Q: The target is a RusA-like resolvase, with this sequence: MTILTLDVPRPPMTANQQRSWHWRKVHQAKNLAETLVWAAAKQARIRPLTAPQTVSVVWYTPDARRRDTDALGPMLKASLDALVKSGVLVDDDSKHVTATSMAIELDRDRPRIEIHIQETP

The starting binder is a nanobody: QWQLVESGGGLVQAGGSLRLSCTASGFTVRDYMTGWYRQTAGNEREWVAFILPNGDTYYADSVKGRFTISRDNAKNTVYLQMNSLKPEDTAVYYCATIDTKGEPSISWGQGTPVTVSS

Structure prediction before any mutation:
């Protein structure tokens, strides 16, 4: 299992923000999210993963404010795109990414986003 | 009032070289991940190269070995040395700084056009 860590307290854009923001702001937030994941993938120096994978996004939140887990939809999409563009994944279709998940945990001391990449059993 | 001002773009023949500069004001460029994106007509901006606060550098596969990013902390400036230029490198090049302190955000320059003719 490979874990990529983004040292940010929150995703650049939540699902609600994507629905309400002007398209230019949405585009910039997508770029930012992809760049963060791409940089993390390059720093980890992961070899290309050709076997089927599961991909999970976990947001460790800085506070206990109420949040829906599907808030991470845009972050998950950006993560998959960046993993393909960085060469970690061959593609993000159902053959290469067999399942995805999103989770929210509390961590006041070290808020962050983790991307977990694990070979499909 | 973070500002990024790019310069150094222009017209160059294939195989040639250009050096882009990005001068920052309102913040210290060494403290943030700063780099370059490019955009061709009808396409989204794509990242090209980045330099991290610790000095580590990263490149898109399409430019690796041909482009070099560097930083002059005394001038608060980031450079992109572009060698062995190809027509495919034709784009508007944008300097960008990524702020991950607090709400994540990206600050853009105005862009500098680069045209590589065959």
């Amino acid at each position: 299992m490979t874990i990529l860590t983004l040292d940010v307290p929150r995703p650049p854009m939540t699902a609600n923000q994507q629905r309400s923001w002007h398209w230019r702001k949405v585009h910039q937030a997508k770029n930012l999210a992809e760049t963060l994941v791409w940089a993390a993938a390059k720093q980890a120096r992961i070899r290309p993963l050709t076997a089927p994978q599961t991909v999970s996004v976990v947001w460790y939140t800085p506070d206990a404010r109420r949040r829906d887990t599907d808030a991470l939809g845009p972050m998950l999409k950006a993560s998959l795109d960046a993993l393909v563009k960085s060469g970690v994944l061959v593609d993000d279709d159902s053959k290469h990414v067999t399942a995805t998940s999103m989770a929210i945990e509390l961590d006041r001391d070290r808020p962050r986003i983790e991307i977990h990449i694990q070979e499909t059993p | 009032q973070w500002q990024l001002v790019e310069s150094g773009g222009g017209l160059v023949q294939a195989g040639g070289s250009l050096r882009l500069s990005c001068t920052a004001s309102g913040f210290t460029v060494r403290d943030y991940m700063t780099g370059w994106y490019r955009q061709t007509a009808g396409n989204e901006r794509e990242w090209v190269a980045f330099i991290l606060p610790n000095g580590d550098t990263y490149y898109a596969d399409s430019v690796k070995g041909r482009f070099t990013i560097s930083r002059d902390n005394a001038k608060n400036t980031v450079y992109l040395q572009m060698n062995s230029l190809k027509p495919e490198d034709t784009a508007v090049y944008y300097c960008a700084t990524i702020d991950t302190k607090g709400e994540p955000s990206i600050s853009w320059g105005q862009g500098t056009p680069v045209t590589v003719s065959s």

A: Every structure and every effect on binding described here is predicted by computation rather than measured.

Q: What happens when the binder takes L52N in CDR2 and T100L in CDR3?

A: The pair is expected to hurt, so the starting design remains the incumbent, the best so far. Originally, binder L52 rests against target Q43, and binder T100 against target V8. The mutant cannot be placed reliably on the target, and neither mutation can be blamed individually.

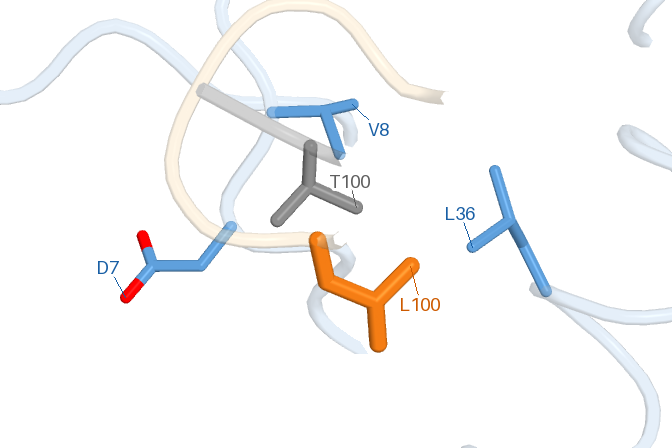
T100L is shown near target D7, V8 and L36, with the old side chain gray, the new one orange and target residues blue. In every panel, a dashed line is a polar contact in that particular model; the description keeps to bonds found in a majority of the models.

Q: What about T100K alone?

A: It is expected to help, and this design becomes the incumbent. Lysine keeps the contact with target V8 and also reaches L36 on a target helix, although binder P104 loses touch with target P12. Lysine's long hydrocarbon stem probably spans the two hydrophobic residues better than threonine can.

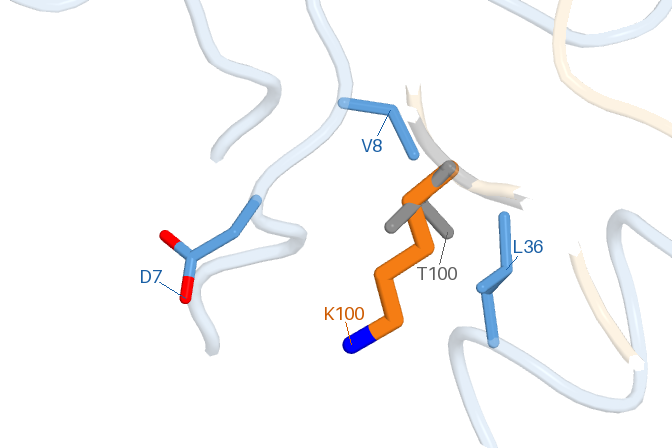
T100K is shown with target D7, V8 and L36.

Q: How does S105D, further along CDR3, fare?

A: This mutation is expected to hurt and is dropped. Serine and aspartate both only graze target L32, while binder P104 regains target P12. A charge beside a hydrophobic residue may be unfavorable, but the contacts offer no clear explanation.

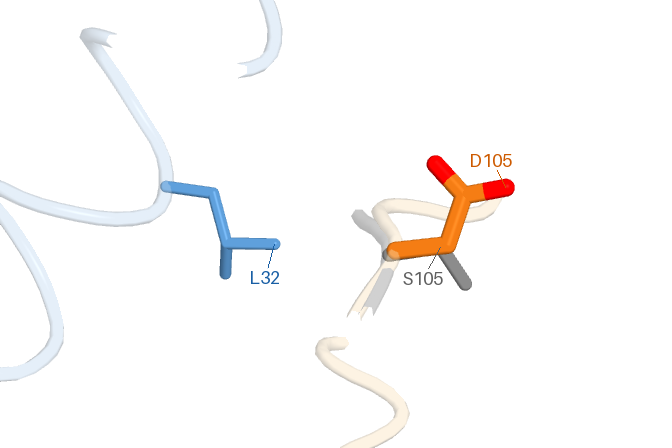
S105D appears beside target L32.

Q: Suppose S105D comes with P104W, its CDR3 neighbor?

A: Together they are expected to hurt badly. In the incumbent, binder P104 lies against V8 and R10 in a target loop, and binder S105 brushes target L32. The double mutant has no dependable modelled position, so its contacts are unknown.

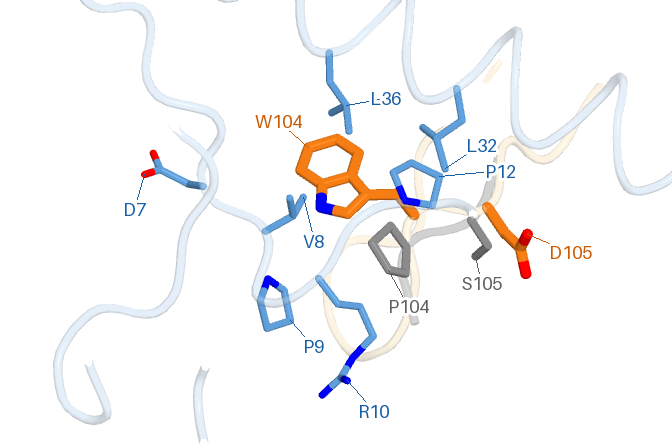
P104W and S105D are overlaid on the earlier pose, near target V8, R10, P12 and L32.

Q: And P104W by itself?

A: It too is expected to hurt badly. Proline's fit against target V8 and R10 gives way to an uncertain placement of the binder, even without the aspartate. Tryptophan may simply be too bulky for this spot.

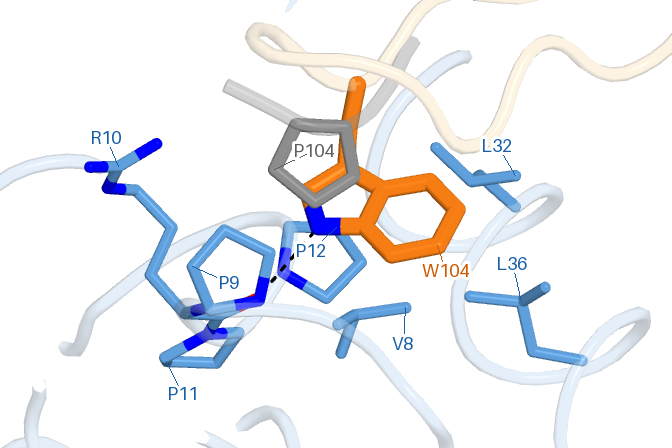
P104W is shown among target V8, R10, P12, L32 and L36.

Q: What does I106S do in CDR3?

A: It is expected to hurt a great deal. Binder I106 sits against target L32, and with serine there is no trustworthy arrangement of the complex. A small polar side chain presumably gives up useful hydrophobic contact, or support for the binder's own loop.

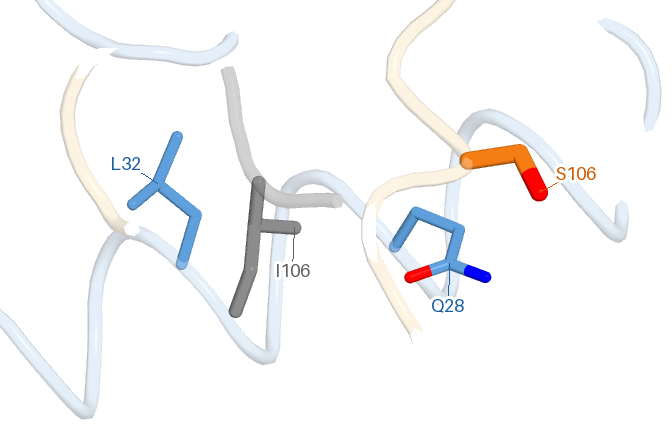
I106S is overlaid on the earlier pose beside target Q28 and L32.

Q: Over in CDR2, what comes of Y58I?

A: This is expected to help greatly, and the new incumbent carries I58 with K100. Tyrosine was touching target K42 and Q43; isoleucine keeps both and adds W38 and A39. Its compact, branched shape seems to nestle against the hydrophobic part of this helix better than a broad ring does.

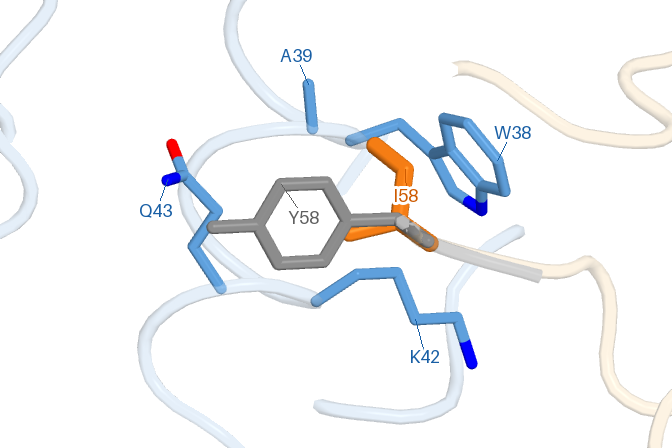
Y58I is shown with target W38, A39, K42 and Q43.

Q: How does a design with K100T and P104W compare with that?

A: The combination is expected to hurt severely. Back at threonine, binder position 100 keeps target V8 but loses L36. Binder W104 retains proline's contacts with target V8, R10 and P12, adds L32 and L36, and hydrogen bonds to the R10 backbone. Those gains do not explain the result, and they show that a design can touch more of the target yet fare worse.

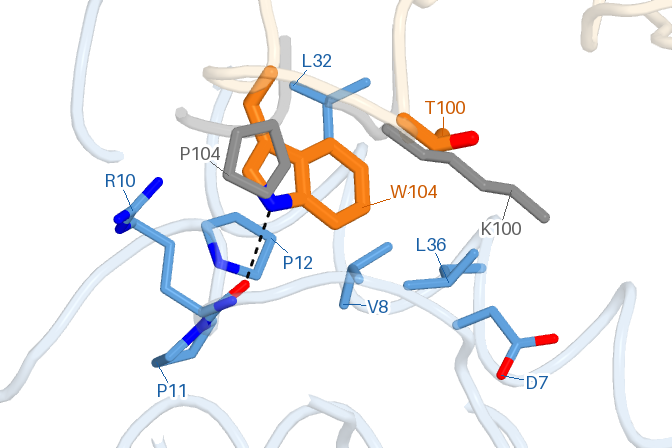
K100T and P104W appear with target V8, R10, P12, L32 and L36.

Q: What if P104W is made while keeping both K100 and I58?

A: It is still expected to hurt severely. Proline's contacts with target V8, R10 and P12 are exchanged for a complex too uncertain to interpret. Tryptophan is therefore disfavored here with either tyrosine or isoleucine at binder position 58.

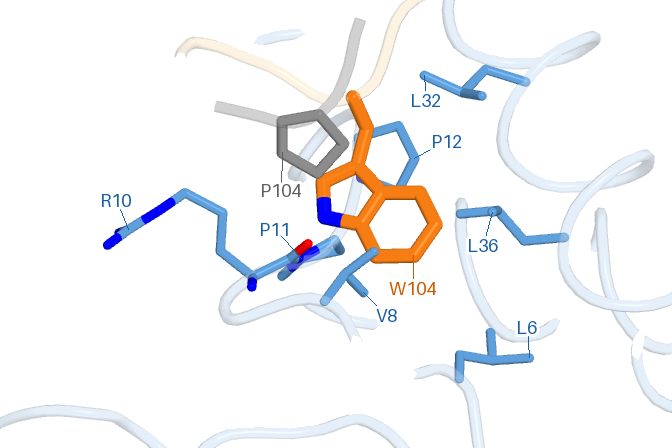
P104W is overlaid on the earlier pose near target V8, R10, P12, L32 and L36.

Q: And P104W combined with I106S?

A: That design is expected to hurt binding greatly. In this incumbent, binder I106 only skims target Q28, N31 and L32, while binder P104 meets the target loop. The mutant finds no convincing position, so shrinking a nearby side chain does not appear to make room for tryptophan.

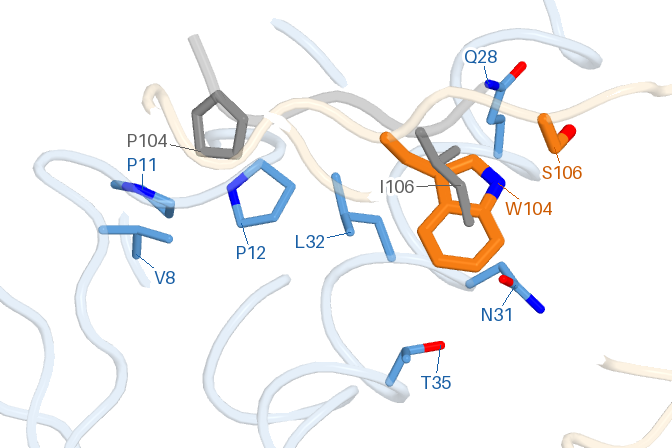
P104W and I106S are overlaid on the earlier pose near target V8, P12, Q28, N31 and L32.

Q: What about pairing P104W with G102I, also in CDR3?

A: These mutations are expected to hurt a lot. Binder G102 lightly touches target P9 and R10, beside the patch that binder P104 covers, and the new contacts cannot be read reliably. Losing glycine could restrict the loop's shape, but P104W does comparable harm alone.

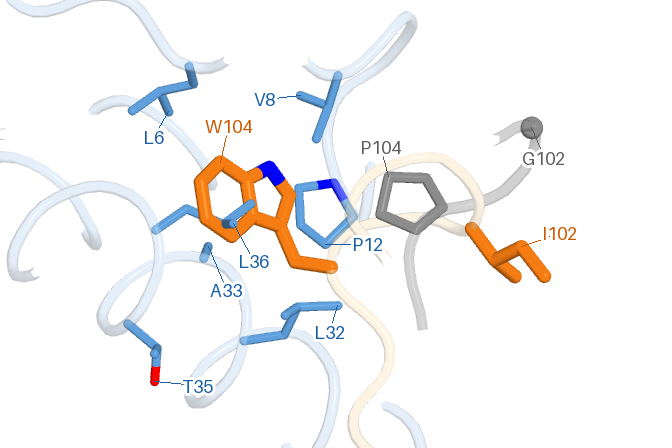
G102I and P104W are overlaid on the earlier pose near target V8, P12, L32 and L36.

Q: Returning to CDR2, how does I58W do?

A: It is expected to hurt substantially. Isoleucine touches target W38, A39, K42 and Q43, whereas tryptophan keeps only W38. The framework contacts change too: binder W47 loses target E34 and T35, including its hydrogen bond, while binder E44 meets target H27 and binder R45 gains a backbone hydrogen bond to target N31. The large ring seems to push the binder into a different seating on the helix.

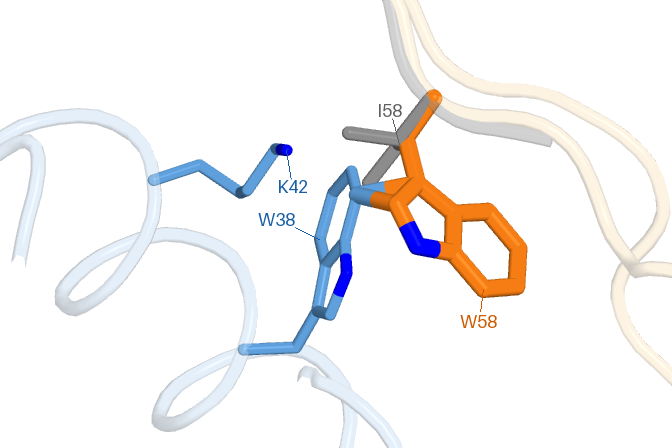
I58W is shown with target W38 and K42, with the old binder overlaid on the new pose.

Q: What is the prediction for K100W?

A: This mutation is expected to hurt considerably. Tryptophan keeps target V8 but loses L36, the contact that lysine gained over threonine. A rigid ring may be unable to settle against both.

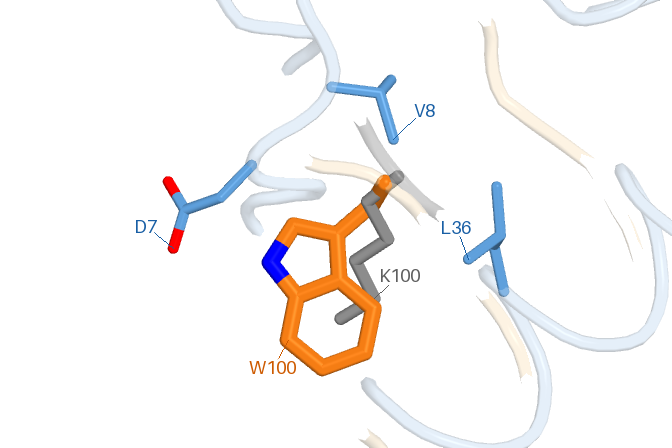
K100W appears with target D7, V8 and L36.

Q: How about E103Y with P104W in CDR3?

A: The pair is expected to hurt heavily. Binder E103 makes only glancing contact with target R10, and binder P104 covers target V8, R10 and P12. The mutant's placement is unresolved, and with P104W present, little can be learned about the tyrosine.

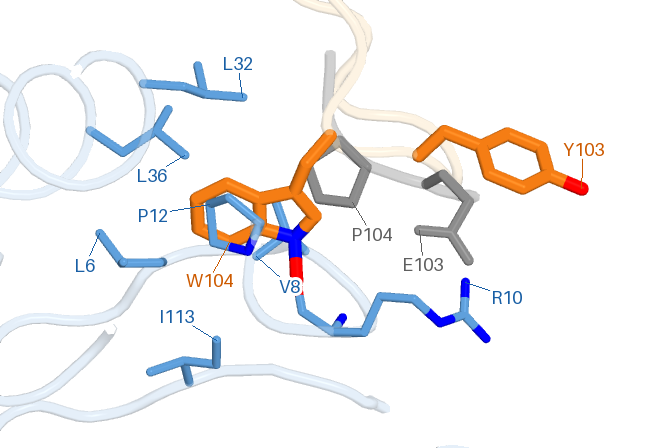
E103Y and P104W are shown near target V8, R10, P12, L32 and L36.

Q: What does P104V do?

A: Valine is also expected to hurt greatly. Like proline, it touches target V8, R10 and P12. Binder K100 even gains target P9, plus a salt bridge to target D7 and a hydrogen bond to its backbone. However, binder M33 loses target A39, and binder W47 loses target E34 and the hydrogen bond to T35. Gains at the loop may come at the expense of the hold on the helix.

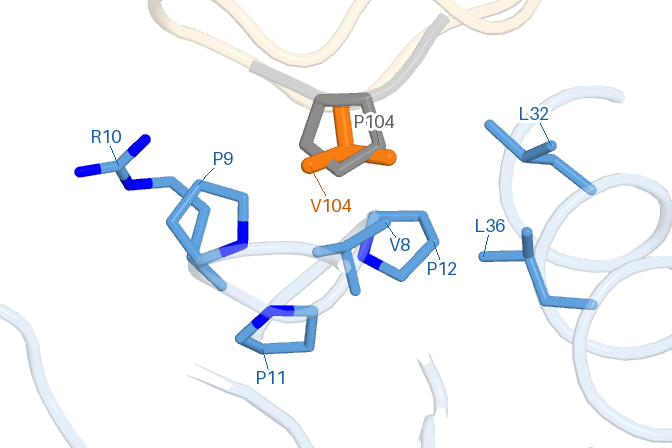
P104V is shown among target V8, P9, R10 and P12.

Q: And K100M?

A: It is expected to make little difference, so the incumbent keeps lysine. Methionine preserves the contacts with target V8 and L36 and adds D7. That an uncharged side chain does about as well suggests that nonpolar contact matters more here than lysine's charge.

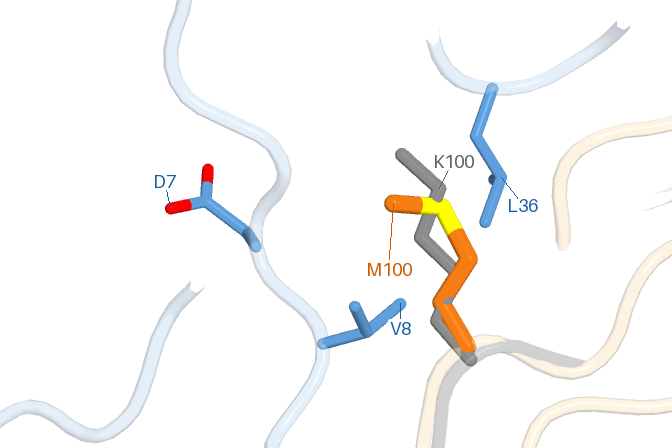
K100M appears beside target D7, V8 and L36.

Q: What follows from F50V in CDR2 together with P104A?

A: This design is expected to hurt binding sharply. Binder position 50 keeps target W38 but loses T35, and binder position 104 keeps target V8 but loses R10 and P12. Binder W47 also loses target A82. Both smaller side chains plausibly leave gaps, though their effects cannot be separated.

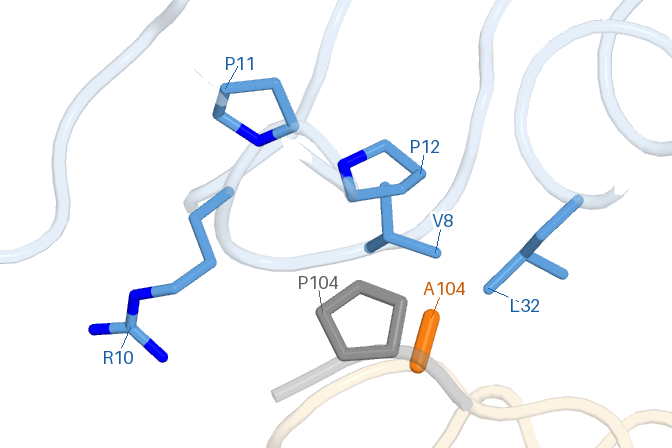
P104A is shown with target V8, R10, P11, P12 and L32.

Q: How do M33D in CDR1 and E103R in CDR3 fare?

A: They are expected to hurt. Binder M33 rests on target A39, whereas aspartate finds no lasting partner. Binder R103 goes beyond glutamate's light touch on target R10 to lie against R10, P12 and W21, but brings its positive charge near target K25. Lost hydrophobic contact, repulsion or both could be responsible.

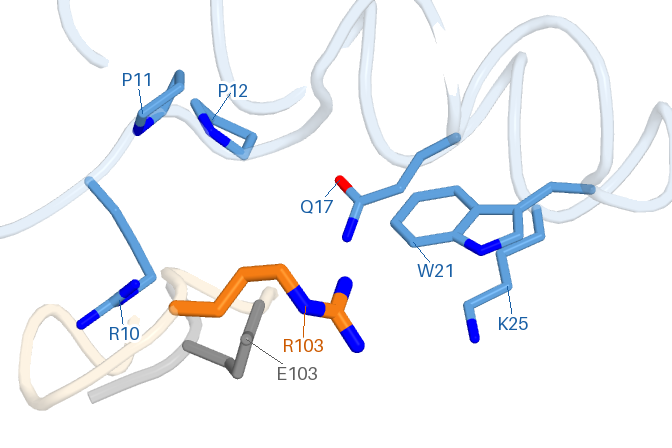
E103R appears with target R10, P12, W21 and K25.

Q: What about K100V with P104M?

A: The two are expected to help, making this design the incumbent. Binder V100 still touches target V8 and L36, binder M104 keeps target V8, R10 and P12, and binder I106 now sits against target N31. Flexible methionine may adapt to the loop better than tryptophan or valine at 104. The contacts change little, though, and neither mutation can be credited alone.

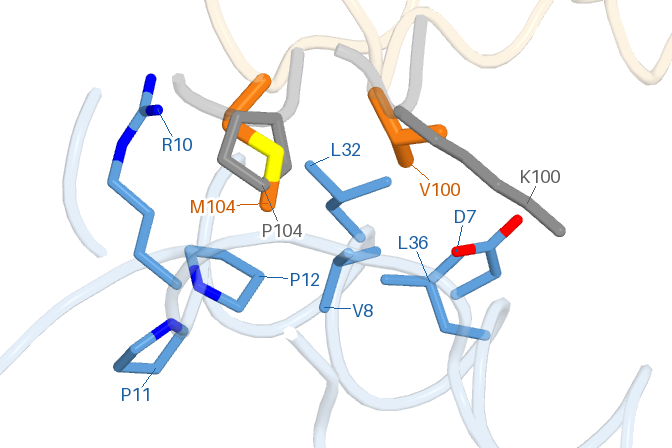
K100V and P104M are shown with target V8, R10, P12 and L36.

Q: Which design is best overall?

A: It is the one carrying Y58I, T100V and P104M relative to the start. Together these are expected to help greatly, and the interface is predicted with confidence.

Its sequence is: QWQLVESGGGLVQAGGSLRLSCTASGFTVRDYMTGWYRQTAGNEREWVAFILPNGDTIYADSVKGRFTISRDNAKNTVYLQMNSLKPEDTAVYYCATIDVKGEMSISWGQGTPVTVSS

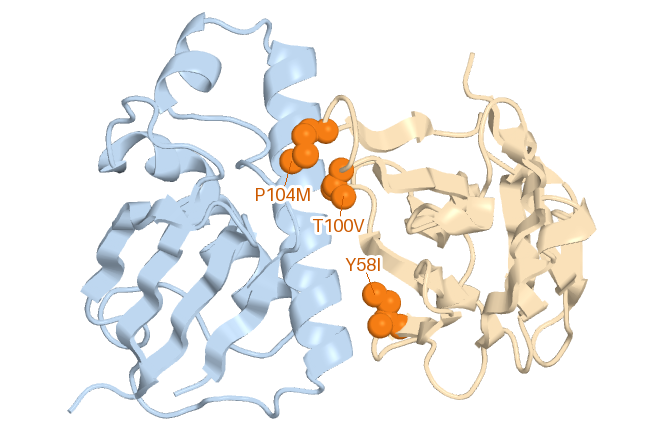
The whole final complex shows the target in pale blue and the binder in pale orange, with Y58I, T100V and P104M as orange spheres.

Q: What does this target want from a binder?

A: The predictions favor a largely hydrophobic surface that meets both the target helix around T35 to Q43 and the target loop from V8 to P12. On the helix, the clearest preference is for compact isoleucine over an aromatic ring at binder position 58. Binder M33, W47, F50, L52 and I98 supply the surrounding packing. Binder Y37 and W47 hydrogen bond to target T35, and binder D61 forms a salt bridge with target K42, although no mutation tests these polar links.

In the binder's CDR3, the predictions favor a side chain at 100 that touches both target V8 and L36, as lysine, methionine and valine do. Binder position 104 suits proline, or methionine alongside V100. Binder I106 is best kept against target L32, and binder G102 contributes a backbone hydrogen bond to target R10.

They disfavor tryptophan at binder positions 58, 100 and 104, as well as P104V, S105D and I106S. Extra contacts at the target loop are not enough for better predicted binding, particularly when contacts on the helix are lost.